# Antibody swaps against a Mycobacterium HhH-GPD protein

The target is a Mycobacterium base excision DNA repair protein of the HhH-GPD family, possibly a single domain of it.

Target sequence: MWPAGEPDGNELLRRLKGLPGFGEQKARIFLALLGKQYGVTPKGWQVAAGEFGQPGTYLSVADIVDAGSLGQVRSHKRQRKAAAKAEGKAPT

Starting antibody Fv, with each chain numbered sequentially: VH: QVQLQQSGTELKKPGASVKISCKATGYKFLISFMEWIKQRPGHGLEWIGEILPLFGSINYNENFKGKATFTANTSSNTVYMQLSSLTSEDSAVYYCARRDLFGIFDYWGQGTLVTVSA VL: DIVMTQSQKFMSTSVGDRVSVTCKASQNVGYDVAWYQEKPGQSPKTLIYSATSRFSGVPDRFTGSASGTDFTLTITNVQSEDLAEYFCQQYHSSSKTFGGGTKLEIK

This is the structural model for those sequences.
Amino acid sequence: MWPAGEPDGNELLRRLKGLPGFGEQKARIFLALLGKQYGVTPKGWQVAAGEFGQPGTYLSVADIVDAGSLGQVRSHKRQRKAAAKAEGKAPT
Amino acid sequence: QVQLQQSGTELKKPGASVKISCKATGYKFLISFMEWIKQRPGHGLEWIGEILPLFGSINYNENFKGKATFTANTSSNTVYMQLSSLTSEDSAVYYCARRDLFGIFDYWGQGTLVTVSA
Amino acid sequence: DIVMTQSQKFMSTSVGDRVSVTCKASQNVGYDVAWYQEKPGQSPKTLIYSATSRFSGVPDRFTGSASGTDFTLTITNVQSEDLAEYFCQQYHSSSKTFGGGTKLEIK
Repeated sequence: MWPAGEPDGNELLRRLKGLPGFGEQKARIFLALLGKQYGVTPKGWQVAAGEFGQPGTYLSVADIVDAGSLGQVRSHKRQRKAAAKAEGKAPT
Repeated sequence: QVQLQQSGTELKKPGASVKISCKATGYKFLISFMEWIKQRPGHGLEWIGEILPLFGSINYNENFKGKATFTANTSSNTVYMQLSSLTSEDSAVYYCARRDLFGIFDYWGQGTLVTVSA
Repeated sequence: DIVMTQSQKFMSTSVGDRVSVTCKASQNVGYDVAWYQEKPGQSPKTLIYSATSRFSGVPDRFTGSASGTDFTLTITNVQSEDLAEYFCQQYHSSSKTFGGGTKLEIK
């Protein structure tokens, strides 16, 4: 239960980013987690969560629901780390 | 319903440590902040800090850095506060409280009395 | 830190009266102010959040208002059960701070 006039997804993102230790990425991941797993779905939450709000992806903790999805998220994280080390390599 | 159950009264000597527990039921533990508040007679309420269990994110009041330490056990939905190097100034009632995502302290524990005396 | 000042430490009133508890912030806190009631022997309870919004289950005789950095909790038709200490609190900054409290006595 929350105050009358529930904030939209962008306002919730803004409030999360105001928390100590919450940068842009952590705030978007947390917003995605709230929407995907906890049913907290203010208007526009998927767009506000950016890439982490996309359904059917395996990008963050917001997408982990079992051992399979855990493995897919870990595989993506390894791929992202490898791509970042390659720096500027244009994938196709 | 939301309930915050704190551990019982503590009697300690100066220089000791104490660990207070706050067990949460009736809400999504991982995504809610747990706040800690100190109340001494005649001194009102003083915010100690907060923990978000999902990320282990902790924000201490500067006046309590080095005094208070927060931990969480996510399998038991319990937050702990340890107070170190106790002095008579640490004698107080300590509350845990839930803070929702919008900043509102909406549920409070029953309080834990800590008494520090020689 | 943002200082919240409740200049009245004690107030006395009678059943049926109207009373106002005041709180001044040392700087702009927007509407990020809450009011708590602590009855004797009980833990604090949330009355007001966002300066003016009543928490669930709070009687409508409790009203919050704001003007700049001045915040007011007004209790109309005071009841004997309103015997309590009242605290304001800002949650605008990451370091939350409380007012010193106002003890309301019912004659």

Every structure and binding effect described here is computed rather than measured.

## 1. Heavy-chain F33Y

The short version for heavy-chain F33Y is that binding is predicted to be worse than for the template, the best design so far, here the starting antibody. The swap adds a hydroxyl to an aromatic ring in CDR-H1. Neither antibody has a reliable placement on the target, so contacts cannot explain the difference.

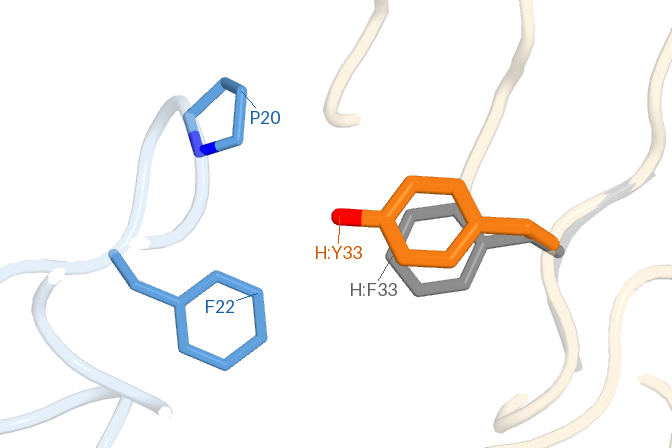
Heavy-chain F33Y is shown with target P20 and F22, with the old side chain gray, the new one orange and target residues blue. Throughout, dashed lines are the polar contacts of just the one model drawn; only those that persist from model to model count as bonds in the text.

## 2. Heavy-chain I31F and F55M

For heavy-chain I31F with F55M, predicted binding is lower. CDR-H1 gains an aromatic ring, while CDR-H2 trades one for a flexible side chain. Both positions stay hydrophobic, but the placement remains uncertain and neither swap can be blamed individually.

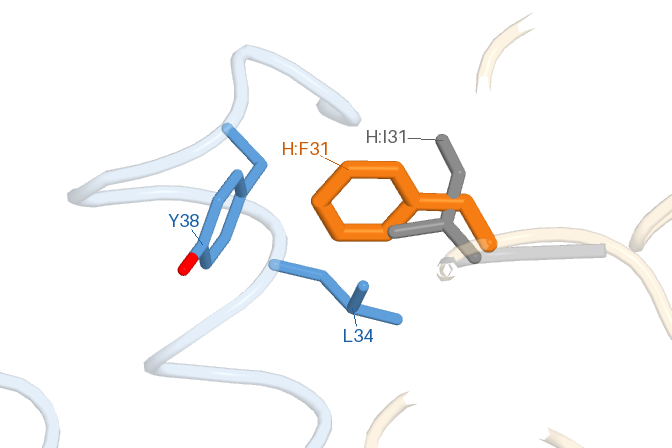
Heavy-chain I31F is shown with target L34 and Y38.

## 3. Heavy-chain F33N and L101F

The variant with heavy-chain F33N and L101F is predicted to perform worse than the template. A small polar amide replaces the ring in CDR-H1, and a ring replaces leucine in CDR-H3. Again there are no dependable contacts to interpret.

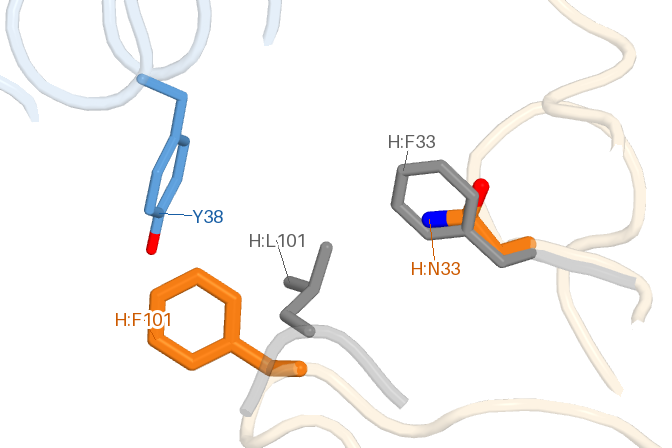
Heavy-chain F33N and L101F are shown with target Y38.

## 4. Heavy-chain L54V and S57K

Heavy-chain L54V with S57K probably binds more loosely than the template, according to the prediction. These CDR-H2 swaps shorten a hydrophobic side chain and add a long, positively charged one. No settled pose emerges to separate their effects.

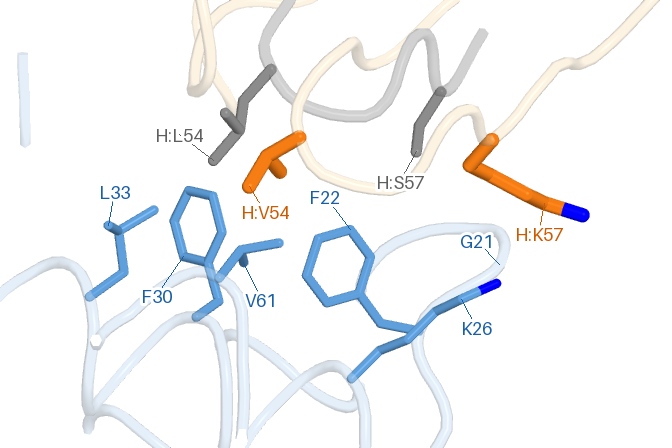
Heavy-chain L54V and S57K are shown with target G21, F22, K26, F30, L33 and V61.

## 5. Heavy-chain F33L and L52S

In short, heavy-chain F33L with L52S is expected to worsen binding. Both swaps remove hydrophobic bulk, from CDR-H1 and CDR-H2 respectively, although the uncertain pose leaves the cause open. The starting antibody remains the template.

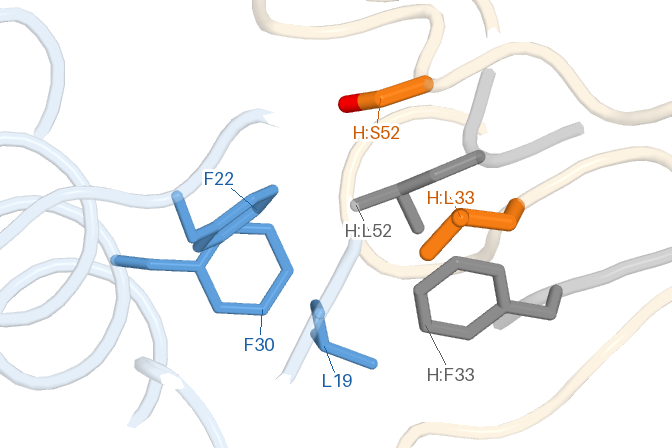
Heavy-chain F33L and L52S are shown with target L19, F22 and F30.

## 6. Heavy-chain S57N and I58T

For heavy-chain S57N with I58T, predicted binding is higher, and the antibody now adopts a credible pose. In CDR-H2, N57 hydrogen-bonds to the backbone of target P20 and G21, rests against target F22 and forms another hydrogen bond with target K26. Heavy-chain T58 only grazes target P20.

An asparagine amide both donates and accepts hydrogen bonds, which plausibly suits an exposed loop backbone beside a lysine. The swaps arrive together, however, so the gain belongs to the pair. Both enter the template.

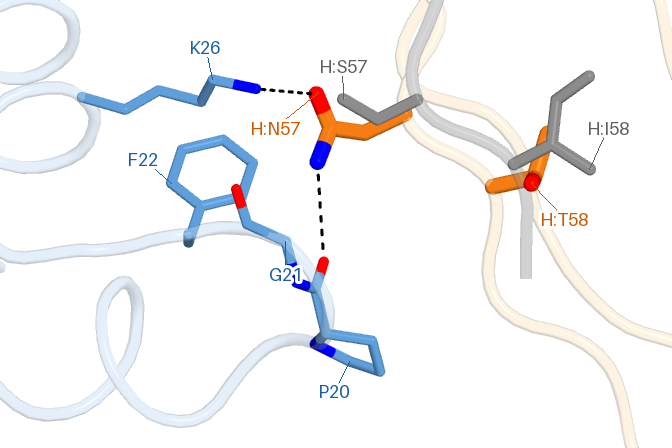
Heavy-chain S57N and I58T are shown with target P20, G21, F22 and K26.

## 7. Heavy-chain L52R and N57D

The variant with heavy-chain L52R and N57D is predicted to perform far worse than the template, and its pose becomes unreliable. In the template, heavy-chain L52 lies against target F22 and F30, an aromatic surface where a charged arginine would probably be costly. Aspartate at heavy-chain 57 also lacks asparagine's ability to donate a side-chain hydrogen bond to the target loop. Either swap could account for the loss.

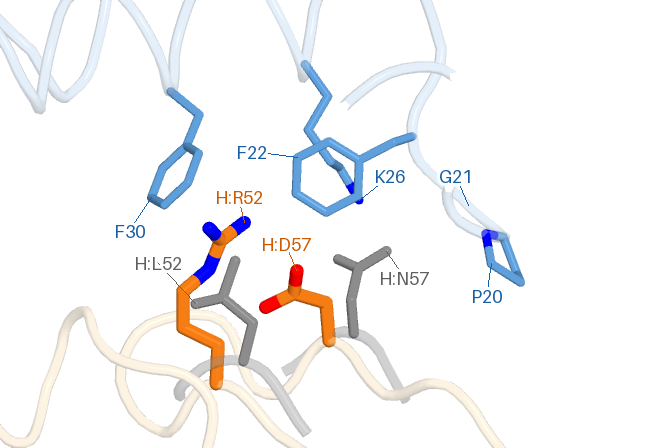
Heavy-chain L52R and N57D are shown with target P20, G21, F22, K26 and F30.

## 8. Heavy-chain L30K

Heavy-chain L30K probably binds more tightly than the template in the model. The CDR-H1 leucine only brushes target Y38, and the lysine has no consistent partner. Elsewhere, light-chain Y31 gains contact with target M1, while heavy-chain L101 loses contact with target F30.

These contacts do not readily explain the gain, though a largely exposed position may suit a polar residue. The swap is carried forward.

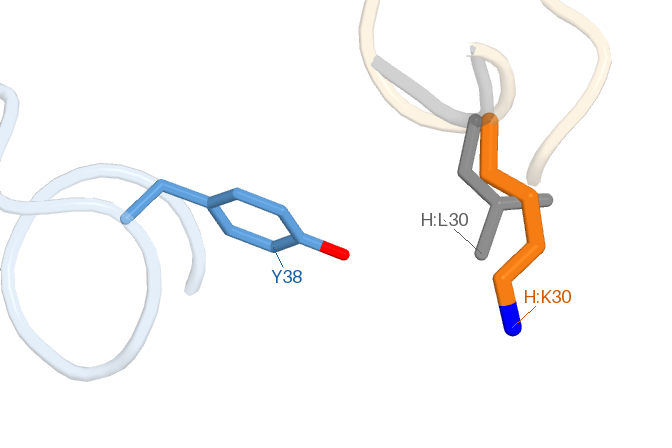
Heavy-chain L30K is shown with target Y38.

## 9. Heavy-chain L54V

The short version for heavy-chain L54V is that better binding is predicted. The valine sits against the same helical residues as the leucine, target F30 and L33. Meanwhile, heavy-chain F102 gains a backbone hydrogen bond to target R15, and light-chain S94 meets target L19. The bond from heavy-chain N57 to target P20 disappears, as does the contact of light-chain Y31 with target M1.

The shorter side chain may let the loops seat more comfortably while preserving hydrophobic contact. Its poor showing in trial 4 could therefore reflect the accompanying S57K or the different template. V54 is retained.

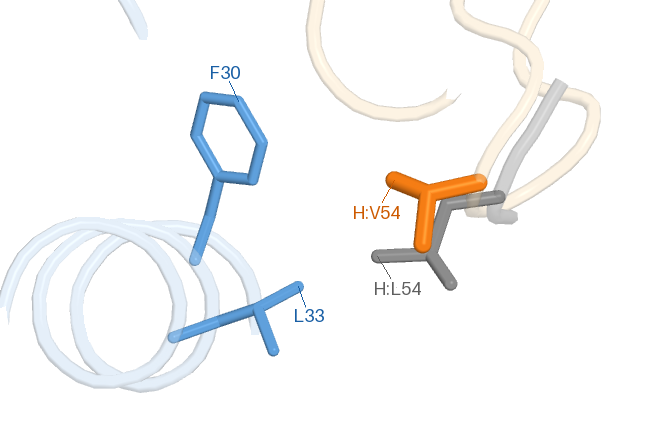
Heavy-chain L54V is shown with target F30 and L33.

## 10. Heavy-chain I31V and V54R

For heavy-chain I31V with V54R, predicted binding is much lower, and no dependable pose remains. In the template, heavy-chain I31 covers target F30, L34 and Y38, while heavy-chain V54 touches target F30 and L33. Trimming one side chain and making the other long and charged probably disrupts this shared hydrophobic patch, although their separate costs are unknown.

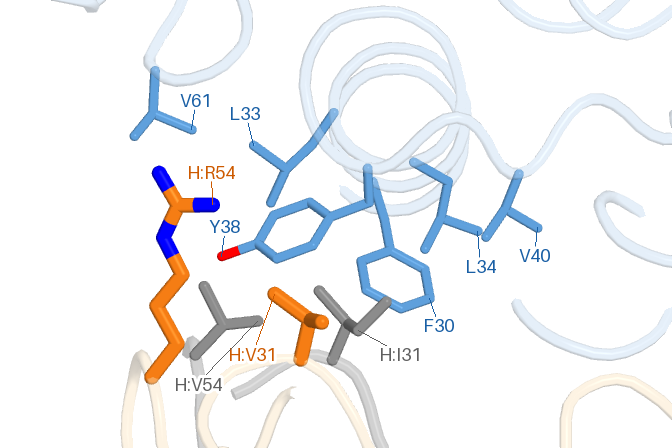
Heavy-chain I31V and V54R are shown with target F30, L33, L34 and Y38.

## 11. Heavy-chain L52S

The heavy-chain L52S variant is predicted to perform far worse than the template. Leucine bridges target F22 and F30, whereas with serine the antibody has no clear placement. Serine is probably too small and polar to cover the two rings. Unlike trial 5, this trial isolates the swap.

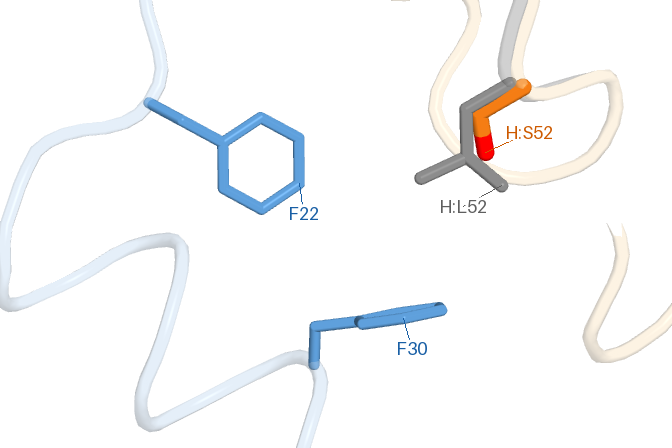
Heavy-chain L52S is shown with target F22 and F30.

## 12. Heavy-chain F55W and light-chain S50I

Heavy-chain F55W with light-chain S50I is probably indistinguishable from the template in predicted binding. The tryptophan keeps the phenylalanine's contacts with target F22, K26 and F30, and exchanges target V61 for I29. In CDR-L2, the isoleucine reaches target G5, where serine has no regular partner.

Other contacts are lost: heavy-chain V54 with target F30, heavy-chain N57 with the target G21 backbone, and light-chain S94 with target L19. Gains and losses may cancel, and neither swap is kept.

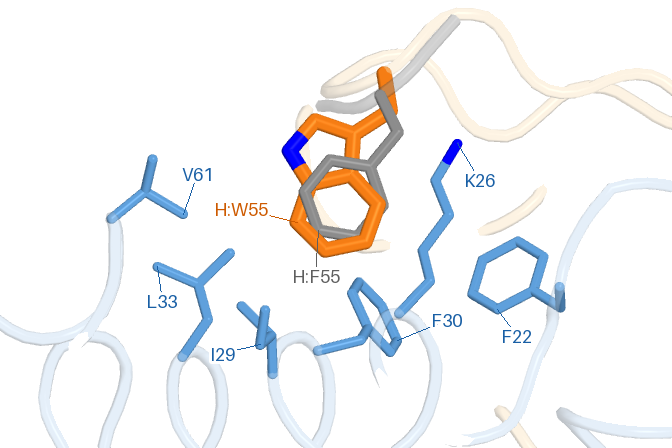
Heavy-chain F55W is shown with target F22, K26, I29, F30 and V61.

## 13. Heavy-chain K30R and light-chain Y91F

In short, heavy-chain K30R with light-chain Y91F is expected to bind worse. The arginine hydrogen-bonds to target Q37 and Y38, where lysine at most grazes Y38. In CDR-L3, the tyrosine's faint contact with target R15 vanishes with the swap.

The pose also shifts. Heavy-chain V54, F55 and L101 gain target V61, I29 and W2 respectively, while heavy-chain F33 leaves target L16 and heavy-chain N57 leaves target G21 and F22. New hydrogen bonds evidently do not guarantee a predicted gain, perhaps because exposed ones compete with water.

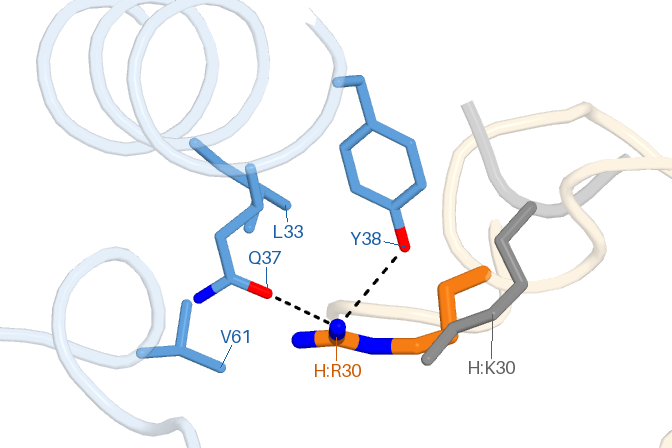
Heavy-chain K30R is shown with target L33, Q37, Y38 and V61.

## 14. Heavy-chain L52I

For heavy-chain L52I, predicted binding is much lower, and the pose is no longer trustworthy. Isoleucine matches leucine in size and hydrophobicity but branches closer to the backbone. Together with the serine result, this suggests that fitting against target F22 and F30 requires leucine's shape as well as its nonpolar character.

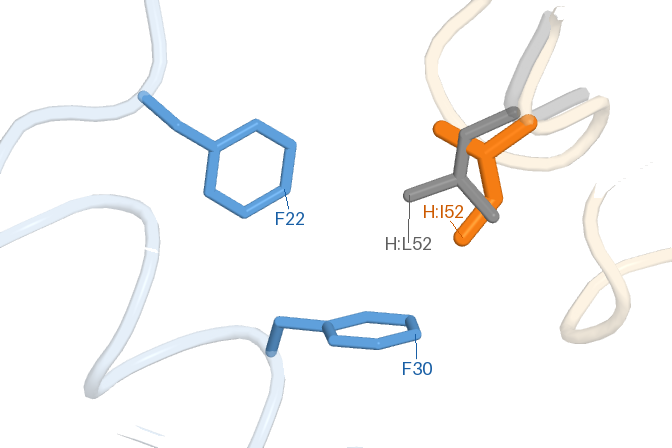
Heavy-chain L52I is shown with target F22 and F30.

## 15. Heavy-chain I104P and light-chain V33L

The variant with heavy-chain I104P and light-chain V33L is predicted to perform better than the template. Neither original residue has a lasting target contact. The CDR-H3 proline just brushes target M1, and the CDR-L1 leucine still has no partner.

The pose shifts, bringing heavy-chain V54, F55 and L101 against target V61, I29 and L19 respectively. Heavy-chain F33 leaves target L16, and heavy-chain N57 leaves target G21 and F22. Much the same rearrangement accompanies a loss in trial 13, so it cannot by itself explain the gain. Proline may stiffen CDR-H3, or leucine may alter packing within the antibody. Both swaps are kept.

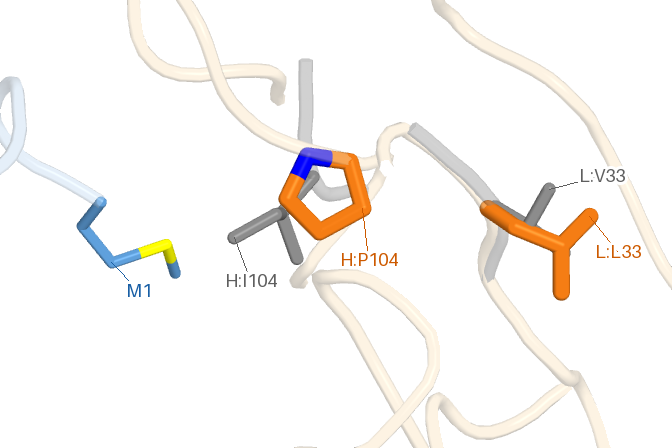
Heavy-chain I104P and light-chain V33L are shown with target M1.

## What the predictions favor

The best design overall carries heavy-chain L30K, L54V, S57N, I58T and I104P, together with light-chain V33L. It is predicted to bind far better than the starting antibody, with moderate confidence in the interface.

Final sequence: VH: QVQLQQSGTELKKPGASVKISCKATGYKFKISFMEWIKQRPGHGLEWIGEILPVFGNTNYNENFKGKATFTANTSSNTVYMQLSSLTSEDSAVYYCARRDLFGPFDYWGQGTLVTVSA VL: DIVMTQSQKFMSTSVGDRVSVTCKASQNVGYDLAWYQEKPGQSPKTLIYSATSRFSGVPDRFTGSASGTDFTLTITNVQSEDLAEYFCQQYHSSSKTFGGGTKLEIK

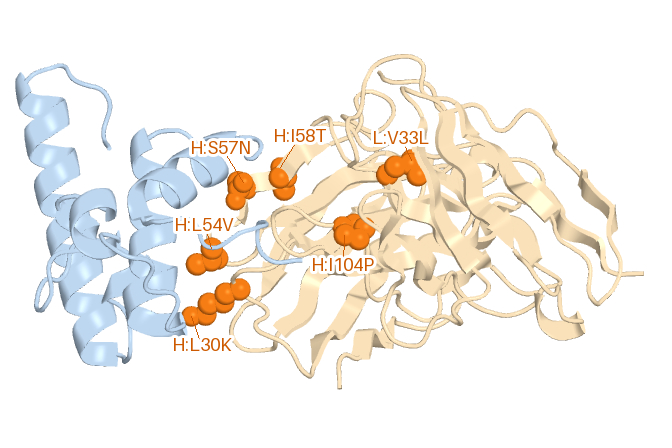
The final complex is shown with the target pale blue, the antibody pale orange and side chains that differ from the start as orange spheres.

The predictions favor a closely fitted hydrophobic surface centered on target F22 and F30. Heavy-chain L52 spans both rings and is the clearest requirement. Heavy-chain I31 covers target F30, L34 and Y38, and compact heavy-chain V54 meets target F30, L33 and V61. An aromatic residue at heavy-chain 55 lies across target F22, K26, I29 and F30, with no demonstrated advantage for tryptophan over phenylalanine.

A second group of nonpolar side chains, heavy-chain F33, L101 and F102, gathers around target L19, with F102 extending to target P3, R15 and L16. At the rim, heavy-chain K28 lies against target Y38, heavy-chain N59 and light-chain S94 against target P20, and light-chain F55 against target M1. Lysine is favored over leucine at heavy-chain 30. The neutral polar pair N57 and T58 in the heavy chain is also favored, although neither is among the main final contacts.

The predictions argue against serine or isoleucine at heavy-chain 52. Charged residues at heavy-chain 52, 54 and 57 also appear unwise, though each is tested only alongside another swap. Preserving the fit around the target's aromatic rings appears more valuable than adding contacts at the edge.